The target was a GAF domain-containing protein from a Flavobacteriales bacterium.

Target sequence: MNLASPPLRDLAERLLAEERAPGEGASDPPVARVCGKLGALLSKLAGAAGYRSLLSRALALAQVEAPALKTLHVLPDGKLIGFYEATEGTHKEEFARSEVALVAQLLGLLNTFIGEPLTLQLVKEAWPEIVLDPSSDSPKT

Starting binder sequence: SEEEVERLRRIAERMVAFLFREVRGSPNAREYRRRLRRLRRLVRRSNSPEELREFISELFELYIEIEED

The two are predicted to dock like this:
Amino acid sequence: MNLASPPLRDLAERLLAEERAPGEGASDPPVARVCGKLGALLSKLAGAAGYRSLLSRALALAQVEAPALKTLHVLPDGKLIGFYEATEGTHKEEFARSEVALVAQLLGLLNTFIGEPLTLQLVKEAWPEIVLDPSSDSPKT
Amino acid sequence: SEEEVERLRRIAERMVAFLFREVRGSPNAREYRRRLRRLRRLVRRSNSPEELREFISELFELYIEIEED
Repeated sequence: MNLASPPLRDLAERLLAEERAPGEGASDPPVARVCGKLGALLSKLAGAAGYRSLLSRALALAQVEAPALKTLHVLPDGKLIGFYEATEGTHKEEFARSEVALVAQLLGLLNTFIGEPLTLQLVKEAWPEIVLDPSSDSPKT
Repeated sequence: SEEEVERLRRIAERMVAFLFREVRGSPNAREYRRRLRRLRRLVRRSNSPEELREFISELFELYIEIEED
């Protein structure tokens, strides 16, 4: 099962770009920060256990296409670990594509469960400056 | 607030409808439908954001169970 449509991959790339730290070495990859911001908002909808379940499912779906993610695990508190192994063993461009896959799967699960309008509302809440292209998302409400 | 309750209820009912479609073909479909009908009734009767969040969390867990079948 693959919930990561091309529009969702495009959105995922934009979110990851928002979290890239241009002036410092990244101790956490952008994907960790994206998932963390969405997690804070998702925990308000579903509690920490619900967020953990969604993130675990998104990771499992993304691991089908992105072998670099197979070292990642979701801790009971919802935190992703295993990035050291993933980044050490993976070309930077391949890891960047893997990050897109994970975020896109998470967004796809959100679209499935709460619908695209509310999903985009959460994205806009987490990243108020982001530009969303209403013509790129189909189907819509 | 009343707006928050209505939003959470709408989300939960959307999840219930989605899960009714997902249980098709499951060997446990009868049990899952019973749990979904109970959750739907609880969702419709609740005016508590805290309760609705708990029901949504239960719906996510139920989704994982259905997908693992």

Every structure and binding effect described here was predicted by computation, not measured.

## Candidate 1: E67S

E67, on the binder's third helix, lay against target R57 and formed a salt bridge with it. In the E67S variant, the predicted interaction with the target was preserved. Serine still touched R57 but could not pair with its charge, which suggested that the salt bridge contributed little. The starting design remained the best so far.

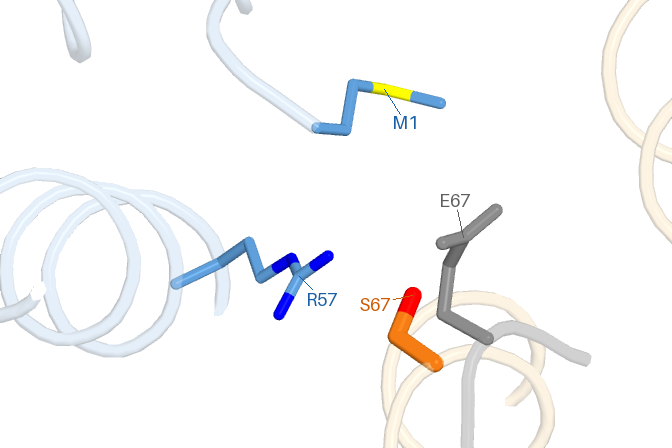
E67S near target M1 and R57, with the old side chain in gray, the new one in orange and target residues in blue. Each close-up shows one of several predicted models, with close polar atoms joined by dashes; the text counts only contacts that most of the models share.

## Candidate 2: F18Y

F18, on the binder's first helix, rested on target T112 and F113. In predicted binding, F18Y put the binder on par with the best design so far. Tyrosine touched the same residues, and its hydroxyl apparently added nothing useful. The edit was not kept.

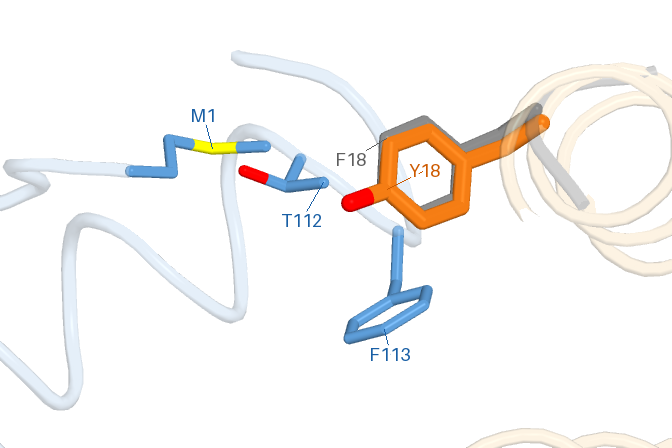
F18Y with target M1, T112 and F113.

## Candidate 3: M15S

Binder M15, in the first helix, leaned on target F113. The predicted effect of M15S was stronger binding. Serine kept that contact, while binder L8 reached target L45 and binder R14 gained a hydrogen bond to the backbone of target T112. The shorter side chain may have let the helix settle more closely. M15S was carried forward.

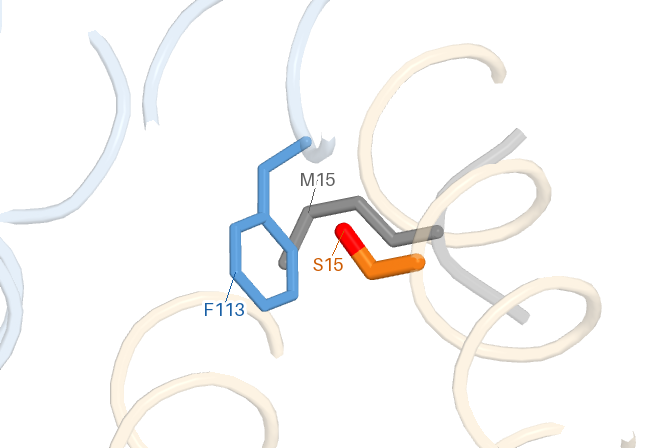
M15S beside target F113.

## Candidate 4: F18V

F18V replaced the binder ring lying on target T112 and F113 with a small, branched side chain. Against the target, this variant was predicted to perform far better than the best design so far. Valine touched the same residues, so the contacts alone did not explain the gain. A compact nonpolar group probably fitted there more easily than either aromatic ring. F18V joined M15S.

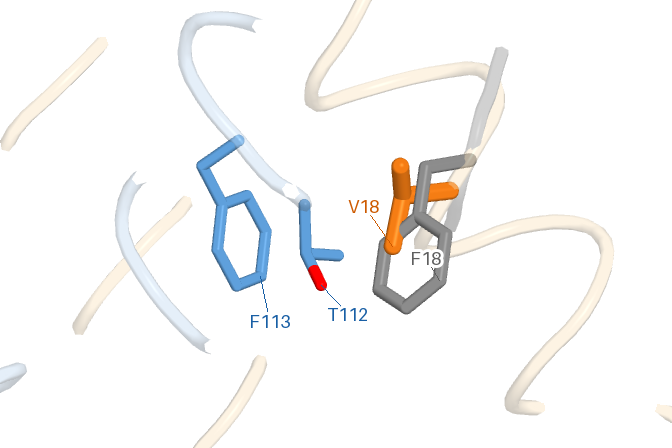
F18V with target T112 and F113.

## Candidate 5: R14Q

Binder R14 now hydrogen-bonded to the backbone of target N111 and T112 and lay along F113, I114 and G115. In the R14Q variant, the modelled interaction was greatly weakened. Glutamine retained only the T112 bond and the F113 contact, and a new salt bridge between binder E61 and target R52 did not compensate. Arginine's reach and charged tip probably suited the backbone carbonyls at this end of a target helix. R14 stayed.

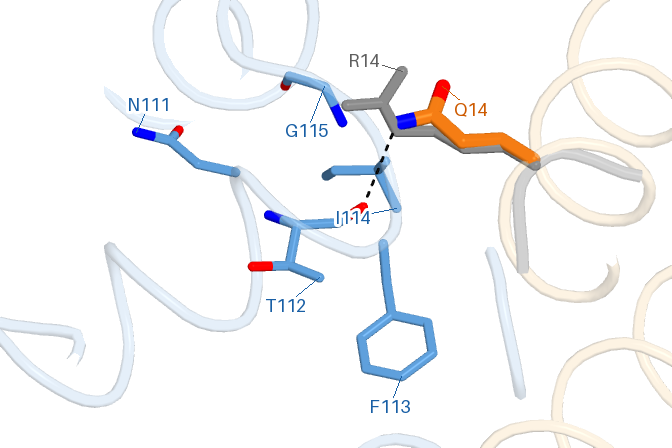
R14Q alongside target N111, T112, F113, I114 and G115.

## Candidate 6: L8V+I56F

L8, in the binder's first helix, touched target L45, and I56, in its third, touched target A46. L8V+I56F made the binder inferior in predicted binding to the best design so far. V8 hardly reached L45, while F56 extended from A46 to target L54 and F113. Binder F60 shifted from target A46 and G50 toward S53 and R57, and binder L19 lost target F113. The added ring may have displaced its neighbors, though the shortened residue 8 could also have been responsible. Both edits were dropped.

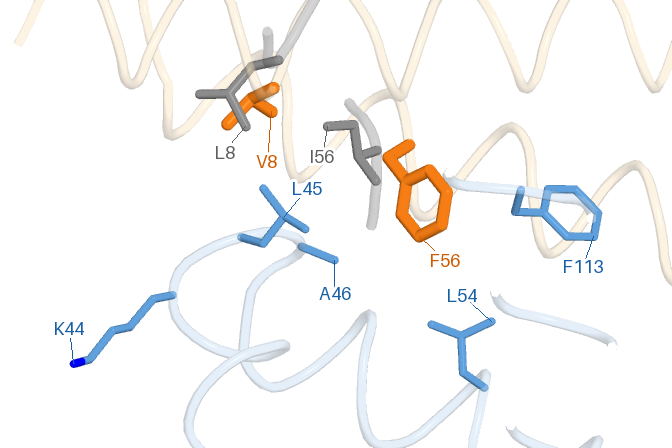
L8V+I56F with target K44, L45, A46, L54 and F113.

## Candidate 7: R53H+I56L

In the binder's third helix, R53 rested on target L45 and I56 on target A46. The expected effect of R53H+I56L was much weaker binding. H53 hydrogen-bonded to the backbone of target K44 and L45, L56 touched L45 and A46, and binder S15 and S57 gained backbone bonds to the target. However, binder L8 lost L45, and binder R14 lost its bonds to target N111 and T112. Those losses plausibly outweighed the gains, but neither edit could be blamed individually. Neither was kept.

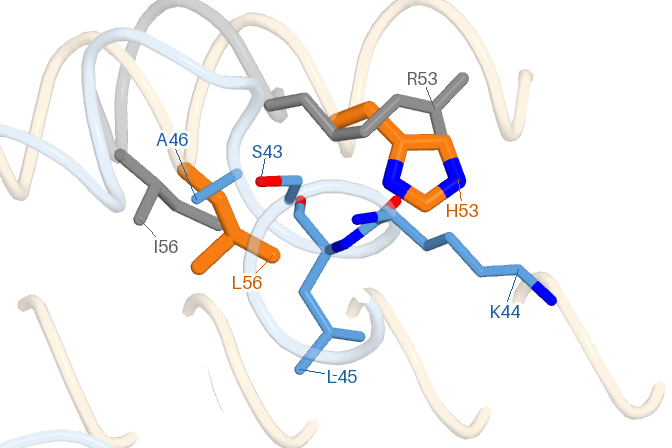
R53H+I56L with target S43, K44, L45 and A46.

## Candidate 8: I11V

I11, in the binder's first helix, sat against target L45, I114 and L118. The I11V variant performed about as well in the predictions as the best design so far. Valine reached only I114, but binder R7 picked up L118, perhaps offsetting the loss. Isoleucine was retained.

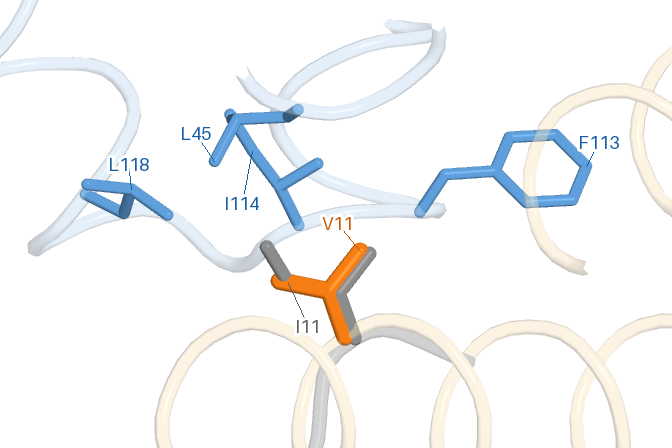
I11V among target L45, F113, I114 and L118.

## Candidate 9: F60W+I64L

On the binder's third helix, F60 covered target A46, G50, L54 and F113, while I64 met target S53 and R57. In the F60W+I64L variant, the predicted interaction was strengthened. W60 kept the old contacts and added target I114, L64 added target S56, and binder S57 gained a hydrogen bond to the backbone of target A46. Small alanine and glycine residues on the target probably left room for the broader ring, although the edits were not tested separately. Both were carried forward.

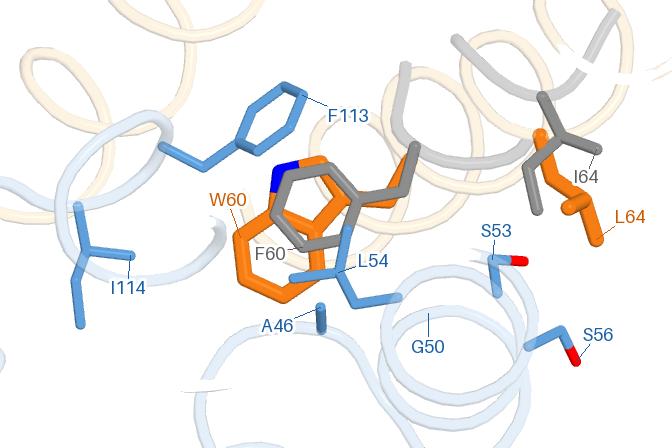
F60W+I64L with target A46, G50, S53, L54, S56, F113 and I114.

## Candidate 10: R10A

R10, in the binder's first helix, had no lasting contact with the target. R10A left predicted binding level with the best design so far. Alanine also stayed clear of the target, which likely explained the tolerance. Elsewhere, binder R53 bonded to the backbone of target K44, and binder I11 lost target I114. The edit was not adopted.

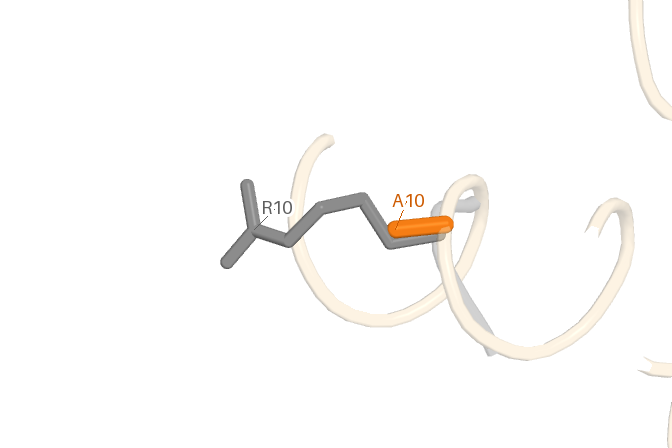
R10A, with no target residue near enough to be drawn.

## Candidate 11: S57G

Binder S57, in the third helix, touched target A46 and hydrogen-bonded to the backbone of A46 and G50. With S57G, binding was predicted to be neither stronger nor weaker. Glycine only grazed G50, but binder R53 gained a bond to the backbone of target L45 and a contact with A46, possibly making up the difference. Serine stayed.

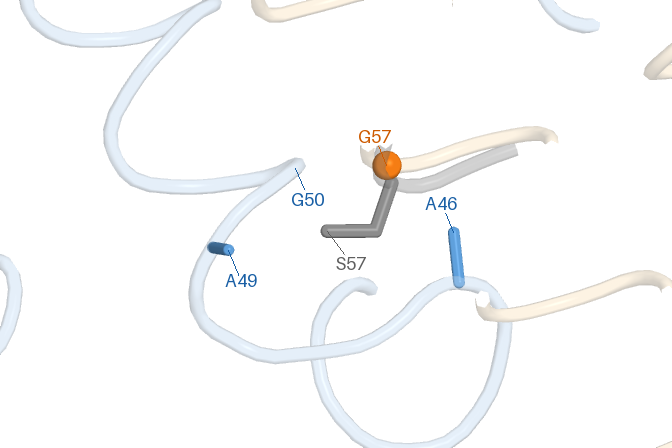
S57G near target A46, A49 and G50.

## Candidate 12: Y63F+E67Y

Late in the binder's third helix, Y63 contacted target L54, R57, L109 and F113, and E67 paired with target R57. The Y63F+E67Y variant was predicted to perform worse than the best design so far. F63 kept the same partners, Y67 touched target R57 and A60 without a salt bridge, and binder L19 lost target F113. Since E67S had been tolerated, the missing charge seemed an unlikely sole cause. The lost hydroxyl at 63 or added bulk at 67 may have mattered. Both edits were discarded.

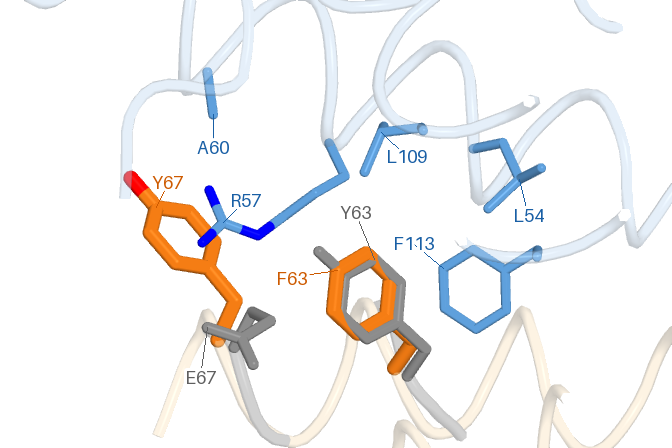
Y63F+E67Y with target L54, R57, A60, L109 and F113.

## Candidate 13: E2R+I11V

E2, at the start of the binder's first helix, made no persistent target contact, whereas I11 touched target L45, I114 and L118. In the E2R+I11V variant, the computed interaction was preserved. R2 formed no lasting contact either, and V11 again kept only I114. Binder R7 reached target L118 and binder R14 reached target G115, so neighbors may again have compensated. Neither edit was retained.

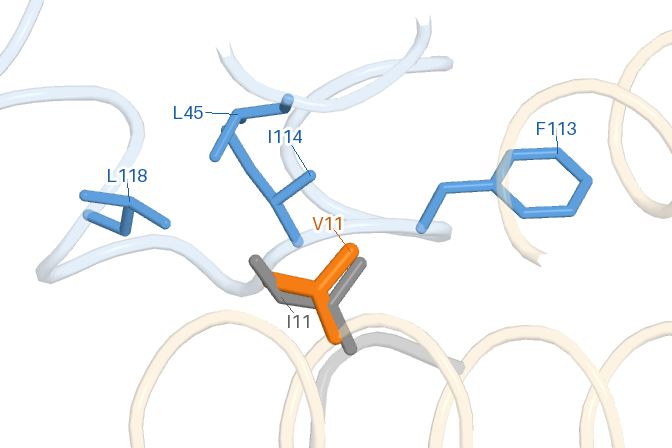
I11V with target L45, F113, I114 and L118.

## Candidate 14: L64V+E67L

Binder L64 lay on target S53, S56 and R57, beside binder E67 and its salt bridge. L64V+E67L gave predicted binding on par with the best design so far. V64 touched only S53, L67 rested on R57 without charge pairing, and binder R53 bonded to the backbone of target K44. This tolerance hinted that W60 had supplied the earlier gain from F60W+I64L, without proving it. The edits were not kept.

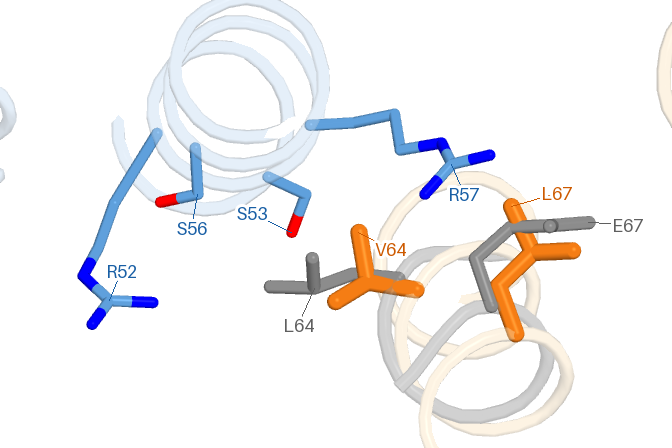
L64V+E67L with target R52, S53, S56 and R57.

## Candidate 15: V18N

Binder V18 made nonpolar contact with target T112 and F113. The predicted effect of V18N was far weaker binding. Asparagine hydrogen-bonded to the backbone of both residues, and binder S15, R53 and I56 also gained contacts. Yet binder R14 lost its bonds to target N111 and T112 and its contact with F113. The amide may have competed with R14 for this stretch of backbone, so small size alone was evidently not enough at 18. Valine stayed.

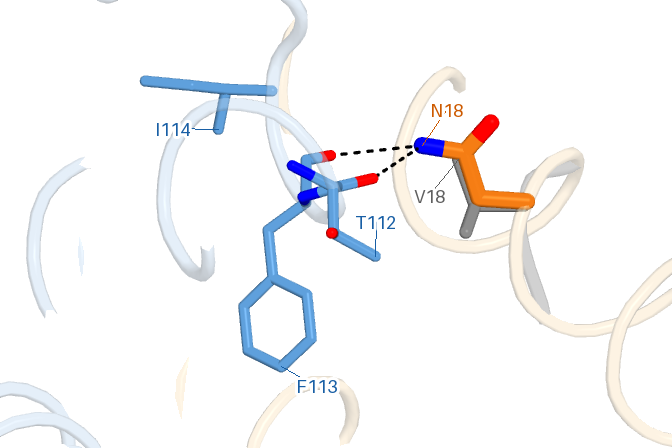
V18N with target T112, F113 and I114, the old binder laid onto the new pose.

## Candidate 16: I56V

Binder I56 rested on target A46. The I56V variant matched the best design so far in the predictions. Valine kept the A46 contact, and binder R7 reached target L118. Isoleucine's extra carbon seemed dispensable, and the edit was not adopted.

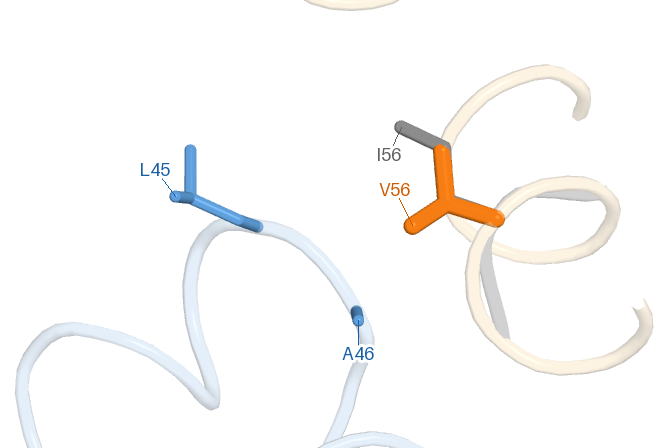
I56V beside target L45 and A46.

## The final design and what the predictions favored

The best design overall carried M15S+F18V+F60W+I64L. It was predicted to bind far better than the start, with a confidently modelled interface.

Final binder sequence: SEEEVERLRRIAERSVAVLFREVRGSPNAREYRRRLRRLRRLVRRSNSPEELREFISELWELYLEIEED

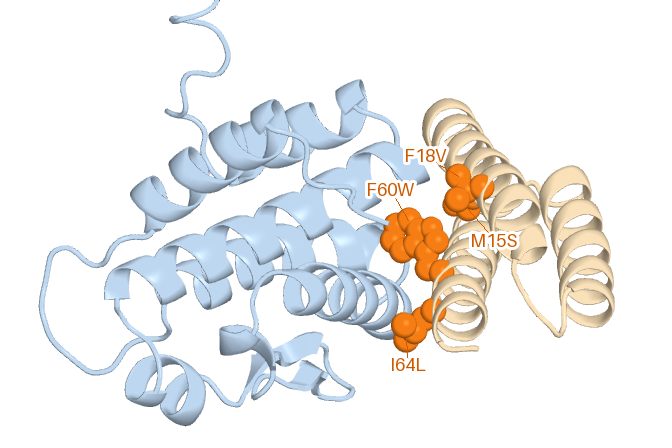
The whole final complex, with the target in pale blue, the binder in pale orange and side chains that differ from the start as orange spheres.

The predictions favored a binder whose first and third helices surrounded target F113, using R14, S15, V18, L19, W60 and Y63. On the first helix, they favored arginine at 14 to reach the backbone of target N111 and T112, a small residue at 15, and compact, nonpolar valine at 18. On the third, they favored a broad ring at 60 over target A46, G50 and L54, with tryptophan succeeding alongside L64. The best design also kept Y63 against target L54, R57 and L109.

Isoleucine or valine served equally at binder positions 11 and 56. Positions 2, 10, 57 and 64 tolerated the changes tried, and the salt bridge from binder E67 to target R57 appeared optional.

The predictions argued against glutamine at 14, asparagine or an aromatic ring at 18, and methionine at 15, as well as the combinations L8V+I56F, R53H+I56L and Y63F+E67Y. Every large drop in predicted binding coincided with binder position 14 losing some or all of its hydrogen bonds to the target backbone, and new polar contacts elsewhere did not repay that loss.